Exploring a minibinder interface on a Phytophthora GST domain

Target sequence: MADTTSQQPKLYIYDFCPFSCRARVALGLKKVKYNVIFMAFNDVATPTSLVGTKAAPIFVPVGESPFTESWDVVSYVDKHYGDSPHH

Starting minibinder: SQIEELLKALFGQEVEESPNPEENRKLQIKGAEKMISFLAKRKGISEKEVKERMLKYASEIPGNEEKVKEYAKKKGISEVKAAVIMFEEAYLNN

Structure prediction before any mutation:
Amino acid sequence: MADTTSQQPKLYIYDFCPFSCRARVALGLKKVKYNVIFMAFNDVATPTSLVGTKAAPIFVPVGESPFTESWDVVSYVDKHYGDSPHH
Amino acid sequence: SQIEELLKALFGQEVEESPNPEENRKLQIKGAEKMISFLAKRKGISEKEVKERMLKYASEIPGNEEKVKEYAKKKGISEVKAAVIMFEEAYLNN
């Protein structure tokens, strides 16, 4: 149907936020192709539906439940993608 | 713009899957500008200096694998976490 993005992990963020930058840098270092989805600053519904509260970044690995917390996203990316930094 | 080039240098593997990619790009630029202003105020330095530090980091990371490895070993953390911390230090510190 319309949403082939289920084949790539998704990262939900507000604007250029420092916590979101942590996740984006980690994904870039591991050369992960992912969909970035920008939430309007007043969008509370989207993050609440995903993780039960207003939060960013929210990471959605392929086939897994959404989760938040910037350092947790960094740790996940480090463990589950690629072999080393700078690839 | 210079902000767009900064974003591409830092986060080049992102795919925007949005019905409004032009609007998302404008939001992304506007958000980066707000954050640069916020950091400049917090650190007591100019916005120009914040941007220069971020661009310097982006230009150095592809060629600085050894610096990241050394930092990670010194701190007892993963190389990914080290690179993230070094990014934050580059635009917040000297």

The target is a GST N-terminal domain-containing protein from Phytophthora, possibly just one domain of it. The site centers on a target helix bearing Arg22, Arg24, Val25 and Leu29. Nearby are Phe16 and Pro18, a strand bearing Val36 and Phe38, and another helix with Trp71 and Asp78. The 94-residue binder approaches mainly with its first, second and fifth helices and the loop after helix 1. All structures and outcomes here are computed predictions, and none comes from an assay.

Each variant is built on, and compared with, the best design so far. In a replacement such as E17Q, the number is always a binder position.

1. With E17Q, L27F and K34H, predicted binding is essentially unchanged. Binder Gln17 keeps the glutamate's packing on target Asn35, adds a hydrogen bond to it, and pairs backbones with target Val36. The two helix 2 positions lose only a faint touch on target Asp15. The extra hydrogen bonding brings no net gain, so the starting design stays.

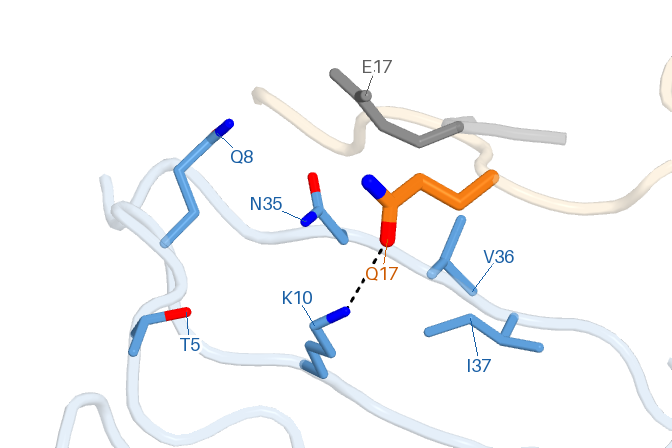
E17Q near target Asn35 and Val36, with the old side chain gray, the new one orange and target residues blue. Here and below, any dashes link polar atoms that lie close in one sampled model; the text goes by what most predictions agree on, which may be fewer bonds.

2. E16A, A83L and E88I are predicted to diminish binding sharply, leaving no reliable pose. Binder Glu16 had rested on target Phe38, Ala83 on target Leu29, and Glu88 had formed a salt bridge with target Arg22. Isoleucine cannot pair with that positive charge, a plausible cost, though the other replacements may share the blame.

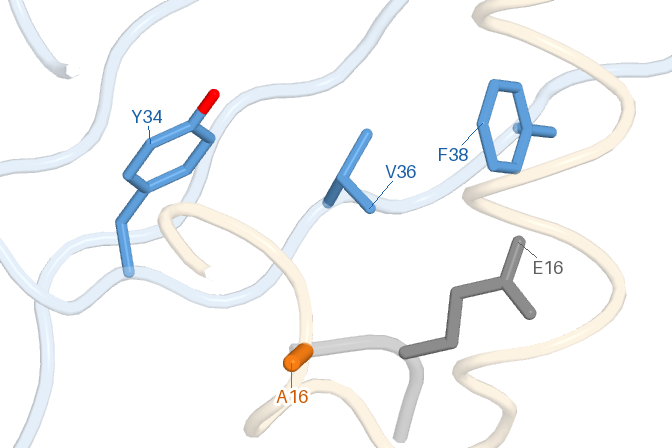
E16A, laid onto the earlier pose, with target Tyr34, Val36 and Phe38.

3. E79I alone gives a poorer predicted binder, which the model cannot place with confidence. Binder Glu79, in helix 5, has no lasting contact with the target, so lost contacts do not explain the result.

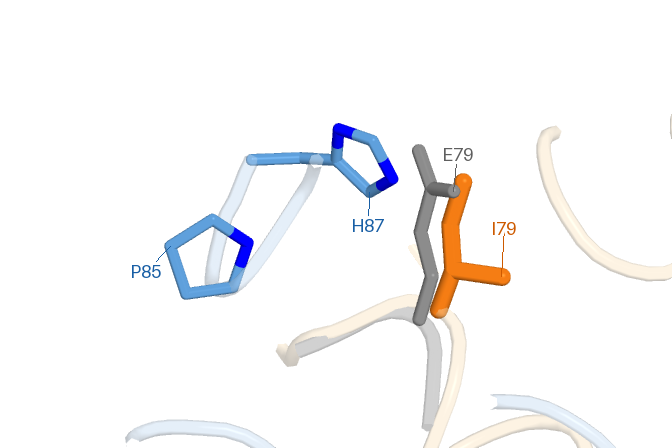
E79I with target Pro85 and His87.

4. Combining F11A, Q13E and E16I reduces predicted binding, and the docking becomes uncertain. Binder Phe11 in helix 1 had lain against target Phe16, Cys21, Arg24 and Val25, a surface too broad for alanine's methyl group to cover. The loop replacements also alter residues that met target Lys31 and Phe38.

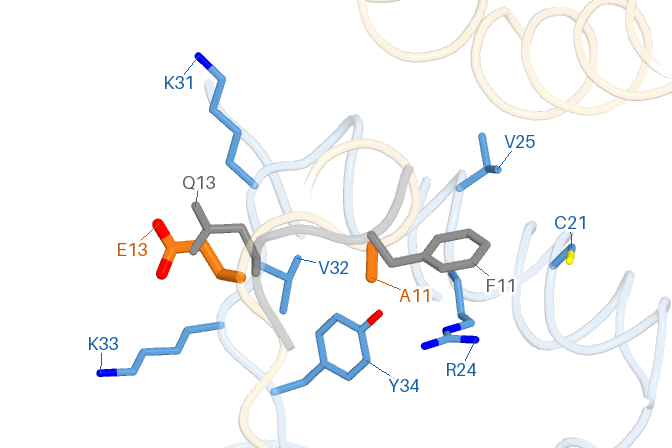
F11A and Q13E with target Cys21, Arg24, Val25 and Lys31.

5. The F11R, Y57F and E65K variant is less likely to bind, by the model, and has no settled pose. Binder positions 57 and 65 had little or no contact with the target. Suspicion falls on binder Arg11, which would bring a positive charge onto a largely nonpolar patch beside target Arg24.

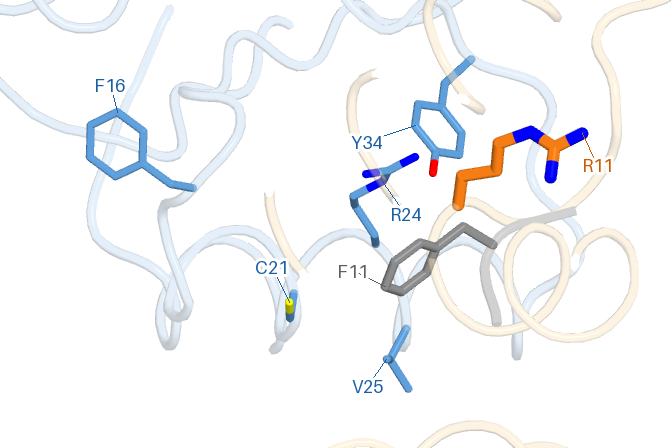
F11R with target Phe16, Cys21, Arg24 and Val25.

6. F11V, G31R and I61T are computed to be unfavorable, again without a dependable pose. Valine at binder position 11 is hydrophobic but may lack the ring's reach. Binder Gly31 had grazed target Asp15 and Phe16, and Ile61 target Leu29, so added bulk at one or polarity at the other could also matter.

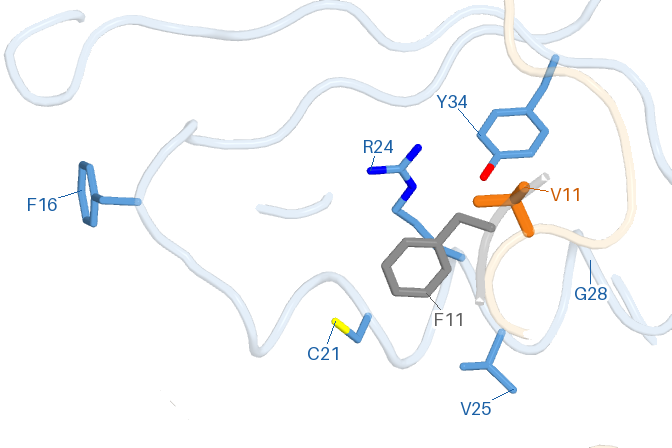
F11V with target Phe16, Cys21, Arg24 and Val25.

7. With V15L, P62F and A83I, predicted binding is improved. Binder Phe62 in helix 3 reaches target Leu29, which the proline did not, and Ile83 packs there as alanine had. The pose shifts: binder position 15 loses its backbone pairing with target Tyr34 and Val36, and Glu14 loses its salt bridge with target Arg24, while binder Gln13 takes over hydrogen bonding to target Tyr34. Fuller nonpolar cover of target Leu29 may outweigh the losses. All three replacements carry forward.

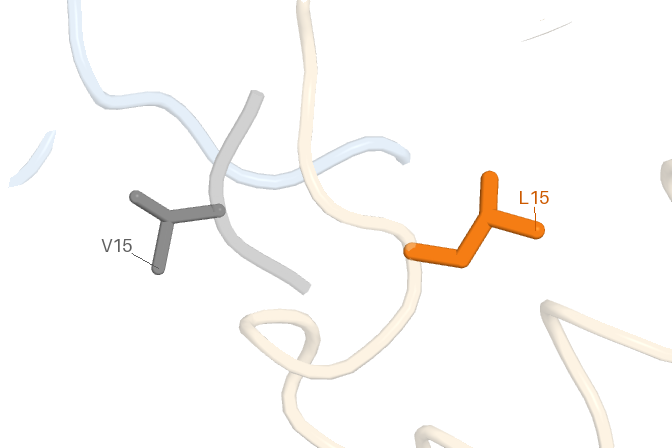
V15L, with the old binder laid onto the new pose and no target residue close enough to draw.

8. A32T, S78A and K81N make a much poorer predicted binder with no convincing placement. Binder Ser78 had hydrogen-bonded to target Asp78, which alanine's side chain cannot do. Binder Lys81 had packed on target Trp71, and asparagine lacks its long carbon chain. Threonine also adds bulk at binder position 32, near target Phe16.

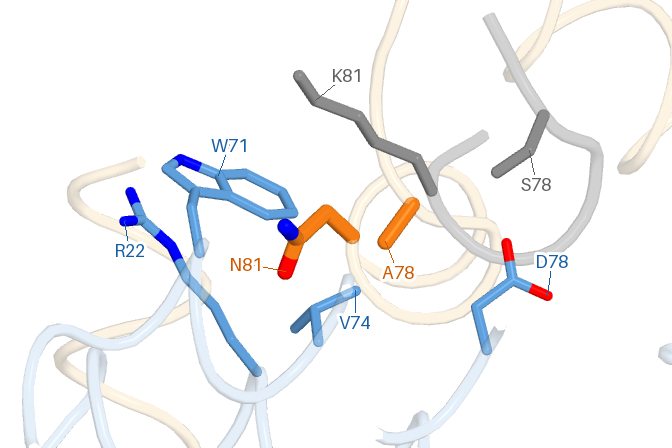
K81N and S78A, laid onto the earlier pose, with target Trp71 and Asp78.

9. Q28W, A32I and V80R greatly reduce predicted binding, and no clear pose emerges. Binder Gln28 had hydrogen-bonded to target Arg24 while lying on target Phe38, and tryptophan lacks the oxygen that can accept that bond. Binder Val80 had sat against target Ala26 and Asp78. All three side chains grow, so crowding is possible.

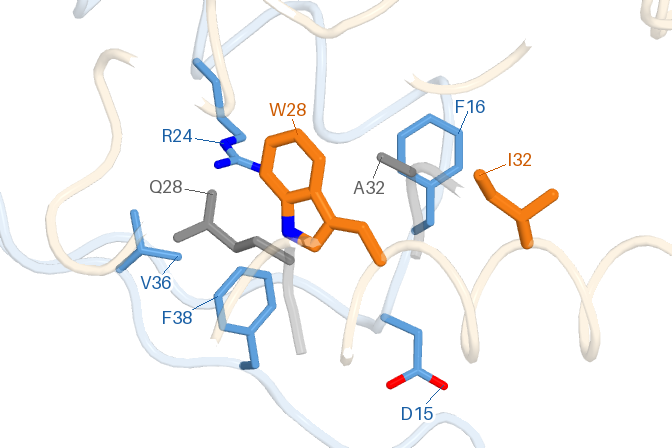
Q28W and A32I with target Phe16, Arg24 and Phe38.

10. M54R is predicted to diminish binding. Neither side chain at this helix 3 position holds a steady target contact, although target Tyr34 switches partners from binder Gln13 to Glu14. The cause is unclear; a charge here might disturb the binder's own packing.

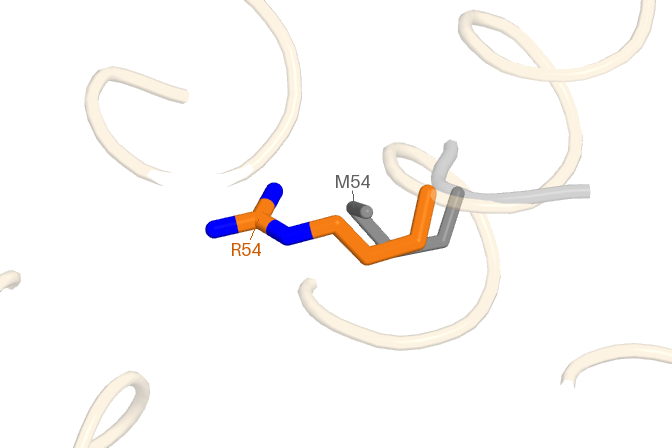
M54R, with no target residue close enough to draw.

11. The Q28Y, I83F and Y91H variant is far less likely to bind, by the model, and its position is unresolved. Each replacement alters an existing contact: binder Gln28 with target Arg24 and Phe38, binder Ile83 with target Leu29, and binder Tyr91 with target Cys21 and the backbone of Pro18. Histidine may be too short to keep the tyrosine's hydrogen bond, and the new rings at 28 and 83 may fit badly.

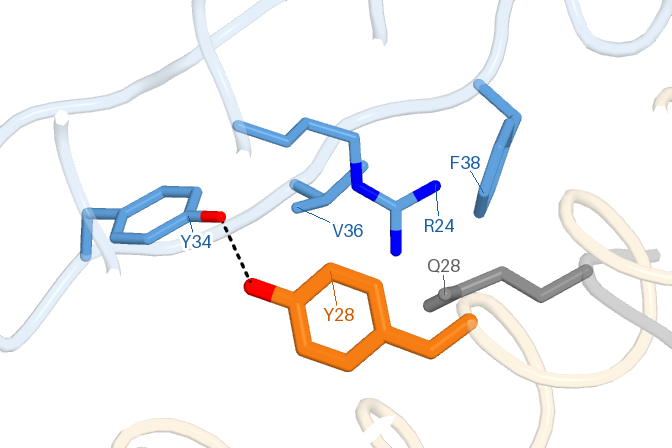
Q28Y with target Arg24, Val36 and Phe38.

12. A32R, V80A and I83L are computed to be strongly unfavorable, with no trustworthy pose. Alanine at binder position 80 offers less surface to target Ala26 and Asp78, and leucine at 83 changes the shape facing target Leu29. Binder position 32 is enlarged too, as in variants 8 and 9, hinting at limited room near target Phe16.

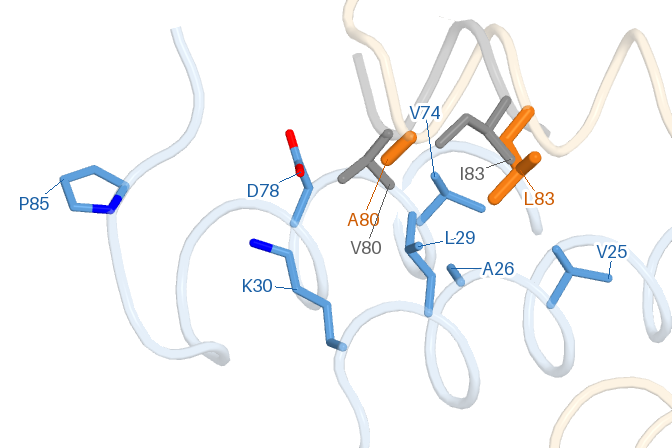
V80A and I83L with target Ala26, Leu29 and Asp78.

13. G12M leaves predicted binding about the same. The methionine reaches from the binder's loop to target Gly28 and Leu29, where glycine had no stable contact. Perhaps the added packing is offset by losing glycine's backbone freedom. It is not kept.

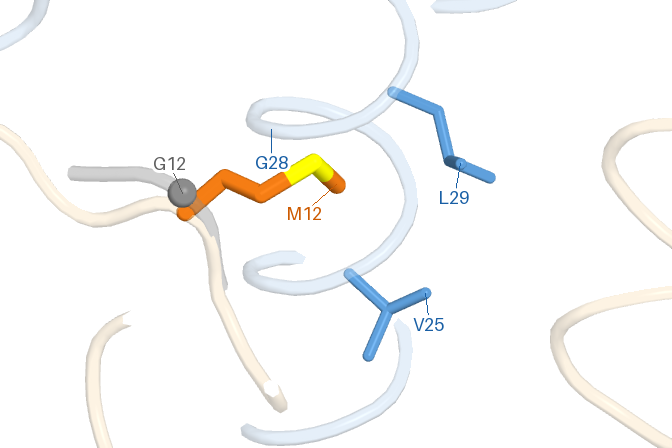
G12M with target Val25, Gly28 and Leu29.

14. L10F, F62L and F87L are predicted to boost binding. Binder Leu87 in helix 5 settles against target Val25, which the phenylalanine had only brushed. Binder position 10 stays marginal, Leu62 nearly lets go of target Leu29, and binder Gln13 loses its hydrogen bond to the backbone of target Tyr34. A better fit at 87 is plausible but not isolated. This becomes the best design so far.

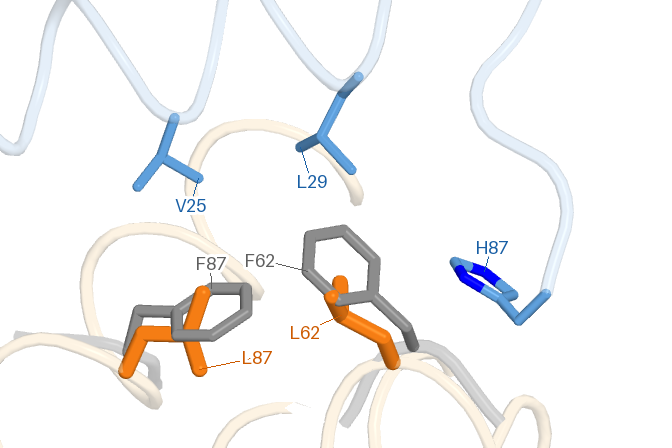
F62L and F87L with target Val25 and Leu29.

15. L62F, restoring the ring, yields a better predicted binder and is kept. Where leucine skimmed target Leu29, binder Phe62 packs on both Leu29 and Val25, and binder Asn24 gains contact with target Phe38. The larger side chain appears to span this hydrophobic patch better, suggesting that variant 14 gained despite F62L.

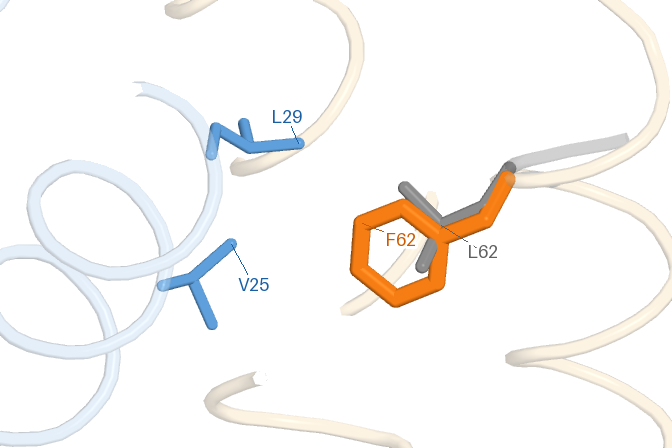
L62F with target Val25 and Leu29.

16. With F11Y, L27M and M35R, predicted binding is greatly reduced. In a shifted pose, binder Tyr11 keeps target Cys21, Arg24 and Val25 but loses Phe16, perhaps because its hydroxyl suits that nonpolar neighbor poorly. Binder Met27 still meets target Phe38, while binder Arg35 brings a charge close to target Cys17 and Pro18, another possible cost.

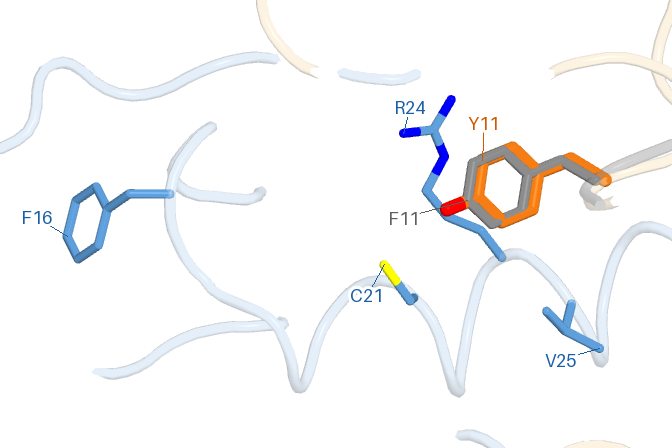
F11Y with target Phe16, Cys21, Arg24 and Val25.

17. Q13Y, L27D and Q28K give a far poorer predicted binder, and the pose moves. Binder Tyr13 loses the glutamine's hydrogen bond to the backbone of target Val32. Binder Lys28, unable to accept a hydrogen bond from target Arg24, packs on target Val36 instead. Binder Asp27 sets a charge against target Phe38, probably a poor substitute for leucine.

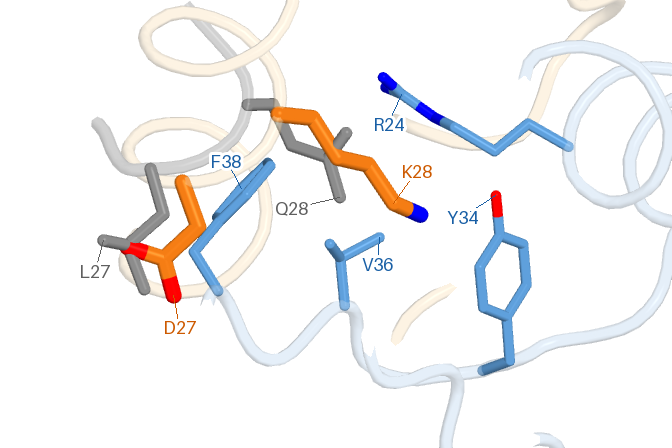
Q28K and L27D with target Arg24, Val36 and Phe38, the old binder laid onto the new pose.

18. L92F by itself is computed to be highly unfavorable. Both side chains at this helix 5 position pack on target Pro18, so the contacts do not account for the drop. The rigid ring may fit the space less well.

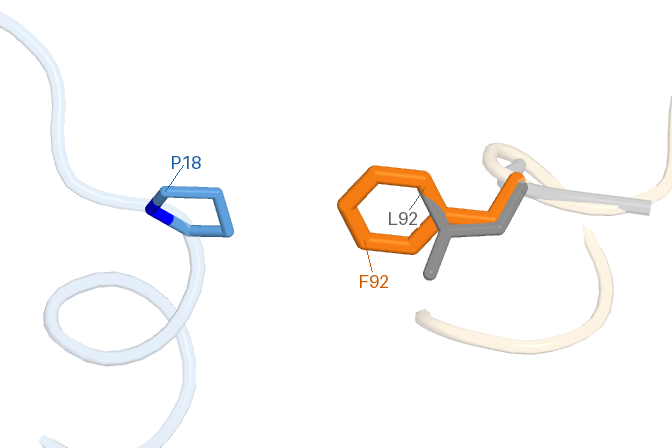
L92F with target Pro18.

19. L15Q, S18N and G31K reduce predicted binding. The two loop positions have at most glancing contacts before and after. Binder Lys31 gains a hydrogen bond to the backbone of target Tyr14 and packs on target Phe38, but binder Asn24 loses that ring and binder Lys34 loses its salt bridge with target Asp15. The new contacts may come at the expense of more useful ones.

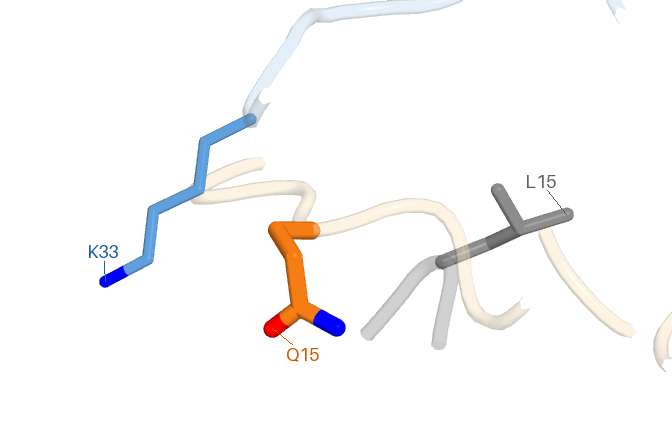
L15Q with target Lys33, the old binder laid onto the new pose.

The best design overall is variant 15, which differs from the start by L10F, V15L, P62F, A83I and F87L. Its predicted binding is greatly improved over the starting design, and its interface is modelled with confidence.

Final sequence: SQIEELLKAFFGQELEESPNPEENRKLQIKGAEKMISFLAKRKGISEKEVKERMLKYASEIFGNEEKVKEYAKKKGISEVKAIVIMLEEAYLNN

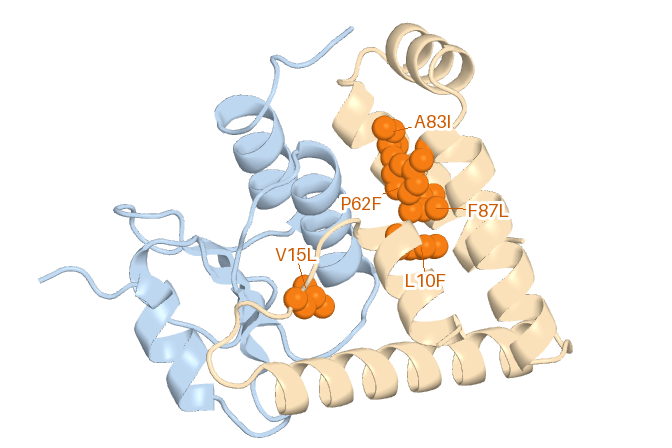
The final complex, with the target pale blue, the binder pale orange and side chains that differ from the start as orange spheres.

For this target, the predictions favor close hydrophobic cover of Val25 and Leu29, supplied by binder Phe62, Ile83, Val84 and Leu87. Binder Phe11 extends that cover to target Phe16 and Cys21, and every variant replacing it fares worse, though always alongside other changes. The most direct evidence favors phenylalanine over leucine at binder position 62, and leucine over phenylalanine at 92, against target Pro18.

Around this core, the favored design uses binder Gln28 to hydrogen-bond with target Arg24, Ser78 with target Asp78, and Gln13 with the target backbone. Binder Glu88 and Lys34 complement the charges of target Arg22 and Asp15. Binder Leu27 lies on target Phe38, Val80 on target Ala26, and Lys81 and Ile85 on target Trp71.

The predictions disfavor isoleucine at binder position 79 and arginine at 54, even though the residues they replace make no steady target contact. More tentatively, they argue against enlarging binder Gly31 or Ala32, removing the polar partners at the rim, or placing charges against the target's nonpolar patches.